Designing an antibody Fv against a phage virion structural protein

The target is a virion structural protein from unclassified Caudoviricetes, possibly a single domain: MSETLSVKRYIQASEIDDTLSDYIGRTFIVKRNGITTAVTLDKVKTNKIYLKRMGDRQDGFSLPRAEFGKYYQLAP

The starting Fv, numbered sequentially along each chain (H: heavy, L: light), is: VH: EVKLVESGGGLVKPGGSLKLSCAASGFTFDIYRMSWVRQTPEKRLEWVATIFPRPNTAYSLDSVKGRFTFFRDNARNTLYLQMSSLRSEDTAMYFCSRANFGGSMEYWGQGTLVTVSS VL: DVLMTQTPLSLPVGLGDQASISCRSSQSLLNSNGFTLLEWYLQKPGQSPKLLIYKVSNRASGVPDRFSGSGSGTDFTLKISRVEAEDLGVYYCFQRLPGSSTFGGGTKLEIK

In silico complex, binder last:
């Protein structure tokens, strides 16, 4: 008889190896200065990740792929 | 623990239809690539399809396009394979698998047997 | 379509011997991110396939270090440094470039 409960955890973006493009449109989080910020994964390029801030803002931003992998987590 | 259980296999005549299910447990279903792989009586392995976490996104073997439909029900944690216009060469043990985040098929079910015979 | 050719089809070995299995692809398996998407699977008798090696040379979790993968371009090799009885079964190479994926024809490892 299998366990019916699963433990959900935040998946570190670095664990999402070369399949990161599967998660375009999904929410990722980062914690800065005690504040959790949510972003949407917009585009994946070889060396750059493009994100959109959640809410009413239209502005996106980008950062190095390595930095995204180090600090961001896929929201459950 | 990650668990995958296929069901729905059986004996069917050429031209018939069959629906396979893969019940998943032990992981967050909607974020993983899932695949169907079949093993023929000659013990050849043949990738059939990969179904992506994104809605309505799949790649499949050319010889099954138009005959096999793949979909996932995230609310029921179940992957489906609807087969139609079955042929004798579709006779195989059908496995489902879950990829890791690198895309490799890390977990496999035990398979369900489909036999297409007159 | 990417053809995957394995040799030999059958490989009888003595326990403790080294085994070497070859896989050749009809084209490069390099993806746009610079990774070569070549994998090895083992199917032991009566079991489902299991992942052994991914990205040419990386062992999957729990795979003993007597298994090693190598190769580049279109030529790939799986080696088992000291074959044990639990290593018996059929070994498959596998490519998974976007669009379609292909298994090799398999190599049956058996004790002579």

All structures and binding effects here are computed rather than observed.

The first design changes L:leucine 37 to proline, which is predicted to be inconsequential for binding. This CDR-L1 leucine only grazes target Asp18, and proline makes no lasting contact, so there seems little to lose. The starting sequence remains the incumbent.

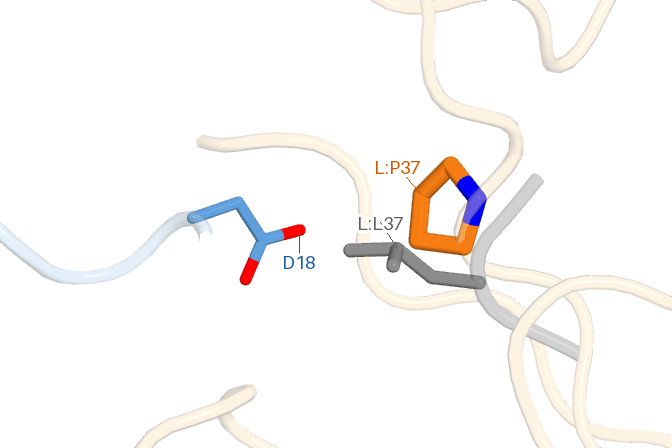
L:leucine 37 to proline near target Asp18, with the old side chain gray, the new one orange and target residues blue. Here and below, any dashes link polar atoms that lie close in one sampled model; the text follows the consensus of the predictions, so the two can differ.

What H:phenylalanine 101 to asparagine produces is weaker predicted binding. The CDR-H3 ring lies against target Ile11, Glu15, Ile16 and Tyr23, while its backbone hydrogen-bonds to Thr19. With asparagine, the complex cannot be modelled reliably. A small polar group probably cannot cover this largely hydrophobic patch, and phenylalanine stays.

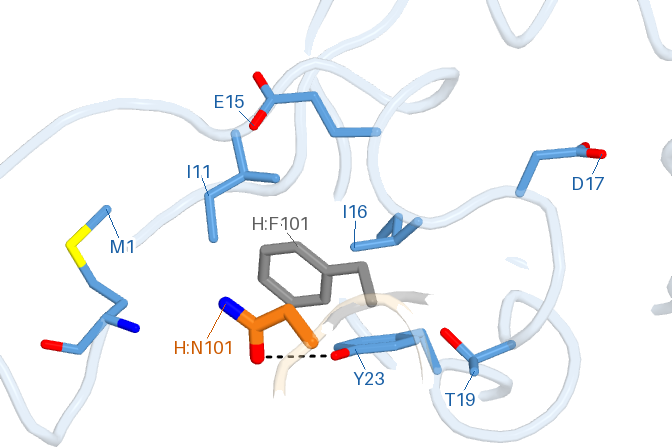
H:phenylalanine 101 to asparagine, with target residues including Ile11, Ile16 and Tyr23.

Following H:glycine 103 to phenylalanine, the Fv is expected to bind far less tightly. Glycine sits just within reach of target Thr19, and the variant has no dependable placement on the target. The ring may not fit, or CDR-H3 may need glycine's backbone freedom. The substitution is dropped.

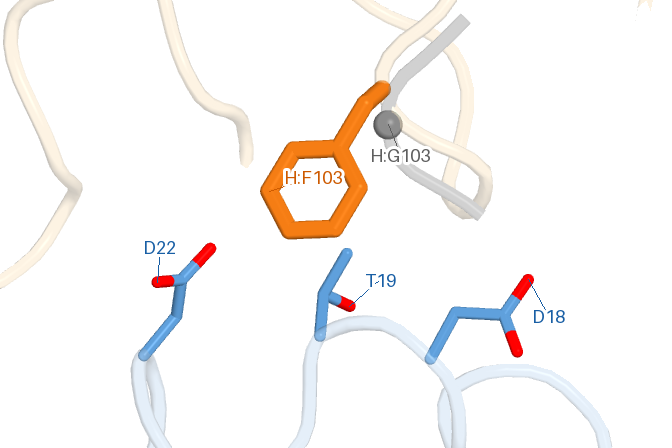
H:glycine 103 to phenylalanine beside target Asp18, Thr19 and Asp22.

Where H:glycine 102 to lysine is made, predicted affinity climbs. Both residues merely brush target Asp17, Asp18 and Thr19, so direct contacts don't explain the gain. A positive charge near these aspartates could help at longer range. This design becomes the incumbent.

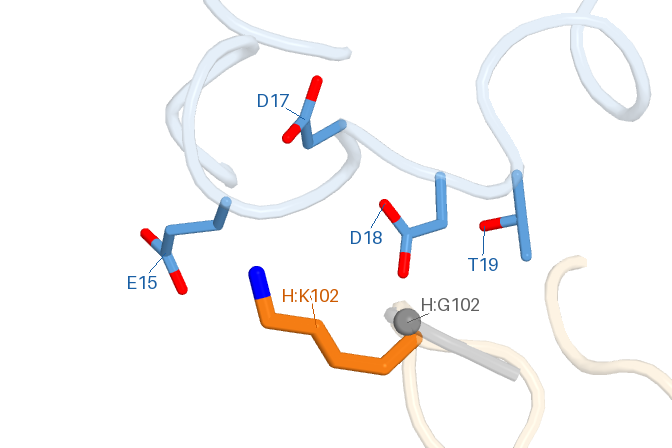
H:glycine 102 to lysine with target Glu15, Asp17, Asp18 and Thr19.

The H:glycine 103 to leucine variant, set against the incumbent, is a weaker binder in the model. Leucine presses against target Thr19, and H:Ile31 gains packing on Tyr23. However, H:Arg33 loses its packing on Thr19 and Asp22, and H:Phe101 its backbone hydrogen bond to Thr19. Bulk here seems to disturb neighbouring contacts, so glycine stays.

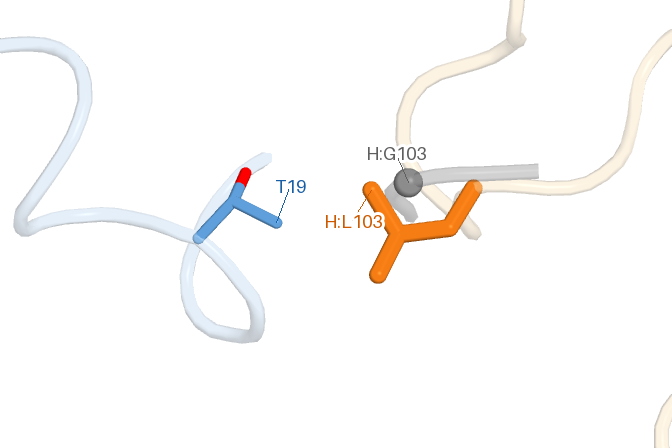
H:glycine 103 to leucine beside target Thr19.

For binding, L:phenylalanine 35 to arginine is predicted to be beneficial. The CDR-L1 phenylalanine rests on target Asp18. Arginine keeps that packing and forms salt bridges to Asp17 and Asp18, despite the like charge of nearby target Arg65. H:Lys102 also gains a salt bridge to Asp18. A polar side chain plausibly suits this charged surface better than a hydrophobic ring. Arginine is carried forward.

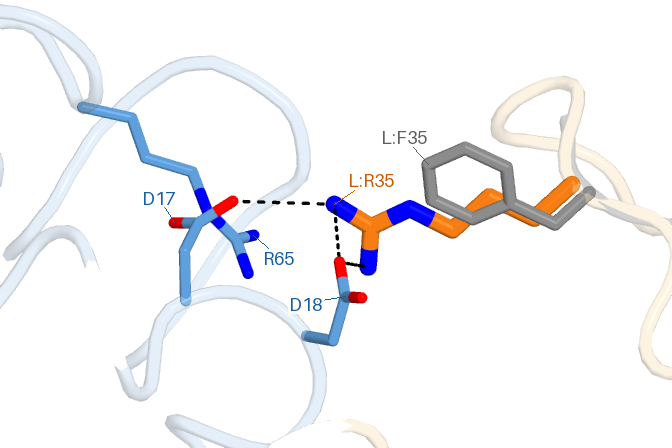
L:phenylalanine 35 to arginine with target Asp17, Asp18 and Arg65.

Changing H:proline 53 to histidine produces weaker computed binding. The CDR-H2 proline sits against target Asp22. Histidine hydrogen-bonds to that residue's backbone and packs against Tyr23 and Arg26, but H:Arg54 loses its packing on Asp22. Proline may hold the loop in a useful shape, and it is retained.

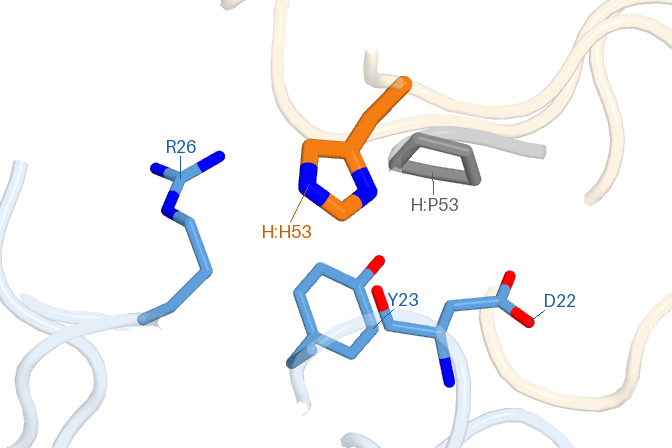
H:proline 53 to histidine with target Asp22, Tyr23 and Arg26.

Following L:arginine 35 to tyrosine together with L:leucine 97 to asparagine, the Fv is expected to bind less tightly. Tyrosine gives up arginine's salt bridges and only skims target Asp18. H:Lys102 switches its salt bridge from Asp18 to Asp17, and H:Phe101 gains packing on Tyr23. Neither residue at L:97, in CDR-L3, holds a target contact, though an indirect effect is possible. The loss cannot be assigned to either substitution, and both are dropped.

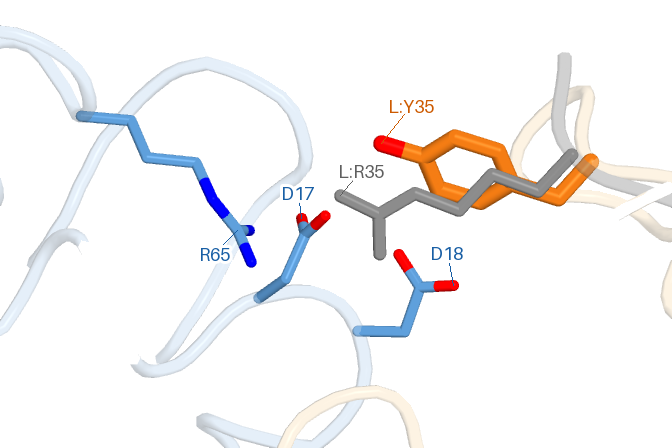
L:arginine 35 to tyrosine with target Asp17, Asp18 and Arg65.

Where H:arginine 33 to lysine is made, predicted affinity slips. Lysine keeps this CDR-H1 position's salt bridge and packing with target Asp22 but no longer rests on Thr19, and H:Arg54 loses its packing on Asp22. New packing by H:Ile31 and H:Pro53 does not compensate. Arginine's broad, flat tip appears to matter beyond its charge, and it stays.

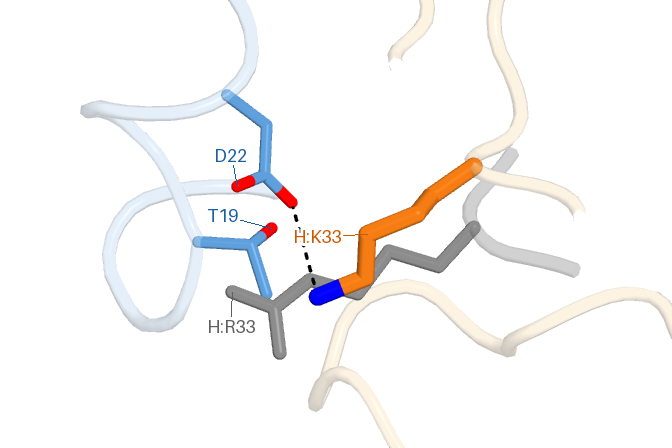
H:arginine 33 to lysine with target Thr19 and Asp22.

The L:arginine 35 to glutamate variant is modelled as roughly equivalent to the incumbent in binding. The salt bridges to target Asp17 and Asp18 vanish, and a negative charge now sits near Asp18. The contacts don't readily explain this tolerance, although the repulsion from target Arg65 is gone. Arginine's earlier gain may owe more to polarity than to positive charge. The incumbent stands.

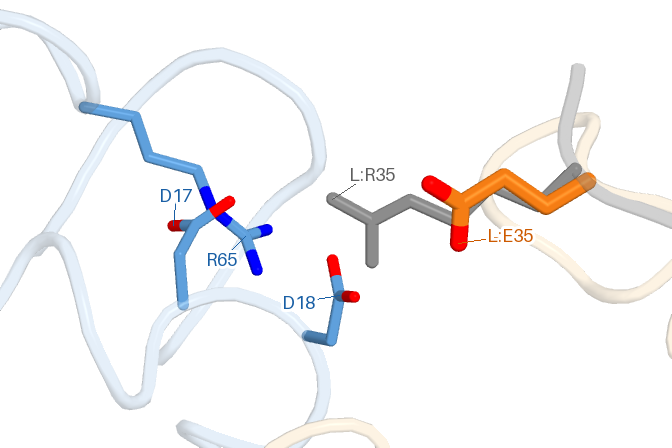
L:arginine 35 to glutamate with target Asp17, Asp18 and Arg65.

Combining H:phenylalanine 101 to leucine with L:arginine 35 to histidine is predicted to make little difference to binding. Leucine preserves the packing on target Ile11 and Ile16 and the backbone hydrogen bond to Thr19. Histidine replaces arginine's salt bridges with a hydrogen bond to Asp18. This suggests that H:101 needs hydrophobic bulk more than aromaticity, though the two effects could offset each other. Neither substitution is kept.

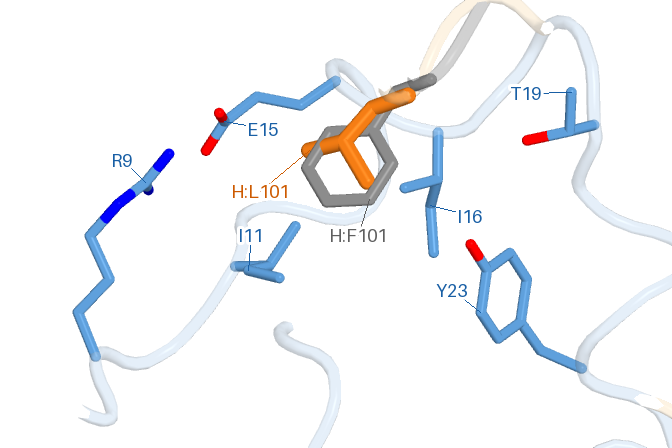
H:phenylalanine 101 to leucine, with target residues including Ile11, Ile16 and Thr19.

What H:threonine 28 to glutamine plus L:asparagine 33 to glutamine produces is tighter predicted binding. In CDR-H1, threonine has no persistent contact, whereas glutamine just reaches target Arg26 and Pro76. In CDR-L1, a glancing contact with target Thr46 gives way to equally light ones with Asp17, Asp18 and Arg65. Longer polar side chains may suit the rim, but such faint contacts explain little, and neither substitution can be credited alone. Both enter the incumbent.

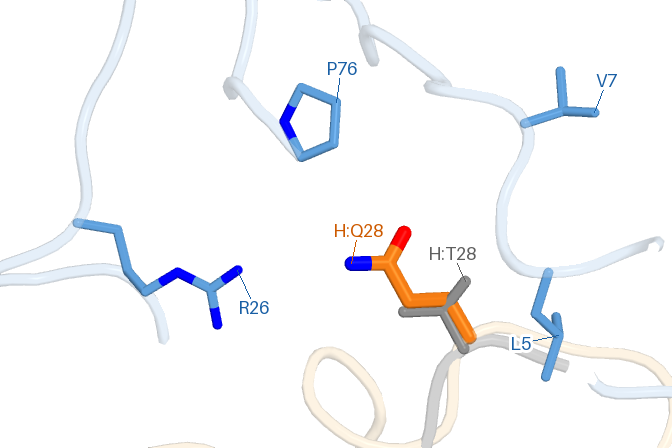
H:threonine 28 to glutamine with target Leu5, Val7, Arg26 and Pro76.

Following H:phenylalanine 27 to methionine, the Fv is expected to bind about as tightly as the incumbent. This CDR-H1 position goes from no stable contact to grazing target Ser6, and the backbone of H:Asp30 gains a hydrogen bond to Arg26. These additions apparently count for little, and phenylalanine remains.

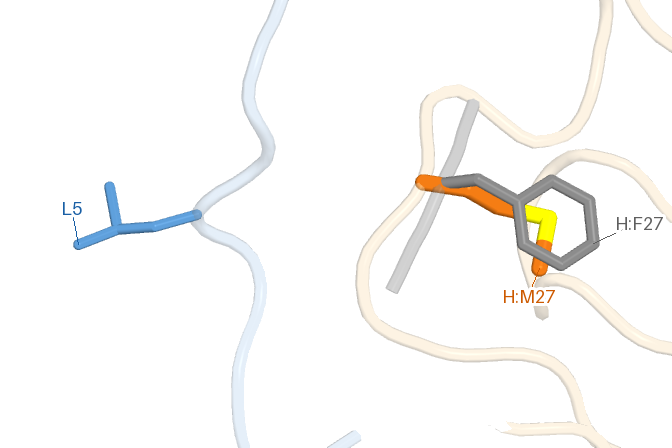
H:phenylalanine 27 to methionine near target Leu5.

Where H:isoleucine 31 to threonine and L:arginine 35 to alanine are both made, computed affinity falls. Threonine keeps the backbone hydrogen bond to target Tyr23 and adds packing on Ile11, while alanine loses all of arginine's contacts. H:Gln28 and H:Asp30 gain hydrogen bonds to target Arg9 and Arg26, respectively, but the H:Asp30 salt bridge to Arg26 breaks. H:Arg33 and H:Lys102 also lose packing on Asp22 and Asp18. Either substitution could be responsible, and both are discarded.

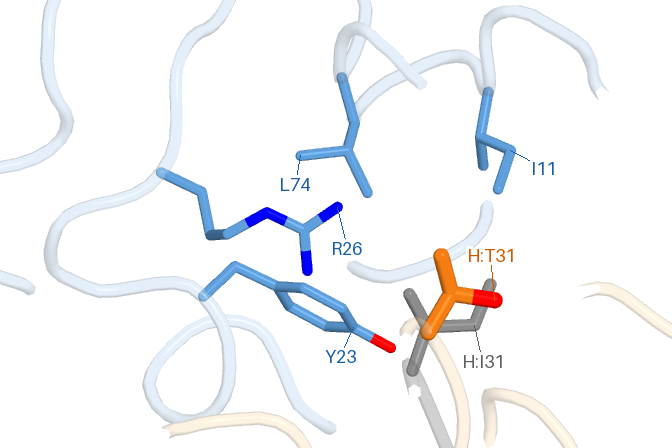
H:isoleucine 31 to threonine with target Ile11, Tyr23, Arg26 and Leu74.

The L:lysine 55 to asparagine variant is predicted to bind about as well as the incumbent. The CDR-L2 salt bridge to target Asp18 disappears, as does that between L:Arg35 and Asp17. Other basic residues near these aspartates may make both dispensable. Lysine is retained.

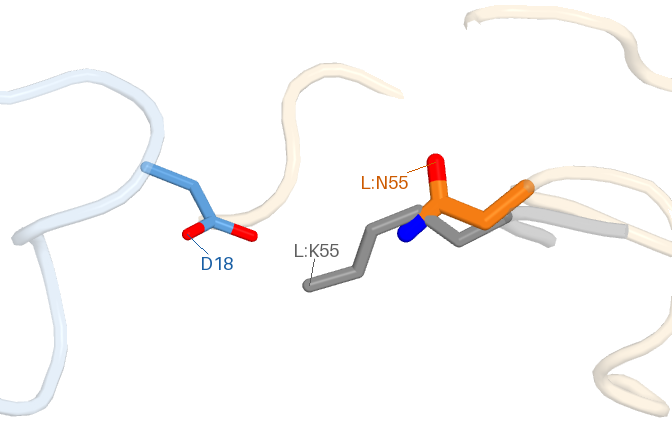
L:lysine 55 to asparagine near target Asp18.

The best design overall carries H:glycine 102 to lysine, L:phenylalanine 35 to arginine, H:threonine 28 to glutamine and L:asparagine 33 to glutamine. It is predicted to bind far better than the start, with moderate confidence in the modelled interface.

Its sequence is: VH: EVKLVESGGGLVKPGGSLKLSCAASGFQFDIYRMSWVRQTPEKRLEWVATIFPRPNTAYSLDSVKGRFTFFRDNARNTLYLQMSSLRSEDTAMYFCSRANFKGSMEYWGQGTLVTVSS VL: DVLMTQTPLSLPVGLGDQASISCRSSQSLLNSQGRTLLEWYLQKPGQSPKLLIYKVSNRASGVPDRFSGSGSGTDFTLKISRVEAEDLGVYYCFQRLPGSSTFGGGTKLEIK

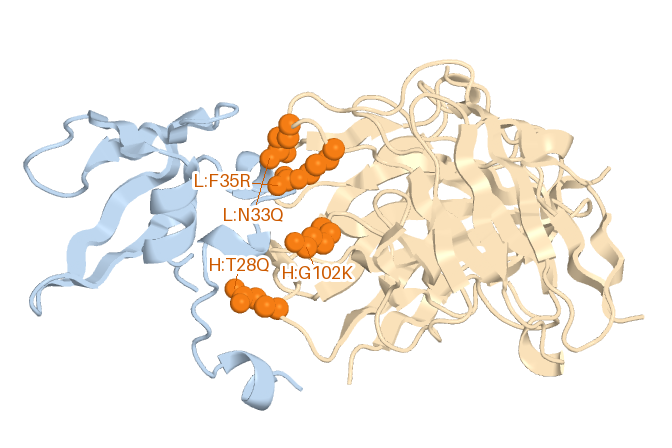
The final complex, with the target pale blue, the binder pale orange and side chains that differ from the start as orange spheres.

For this target, the predictions favor a sizeable hydrophobic side chain at H:101 against target Ile11 and Ile16, and glycine at H:103 beside Thr19. Around target Asp22, they favor arginine at H:33 and proline at H:53, with H:Arg54 packing alongside. H:Asp30 pairs with target Arg26 and the backbone of H:Ile31 bonds to Tyr23, though neither position is tested alone.

Near target Asp17 and Asp18, the predictions favor lysine over glycine at H:102 and a long polar side chain at L:35, where arginine and glutamate fare similarly. Individual salt bridges there, including that of L:Lys55, appear expendable. Glutamines at H:28 and L:33 are favored as a pair. The changes to avoid are bulk at H:103, a small polar residue at H:101, lysine at H:33 and histidine at H:53, even where they add new contacts.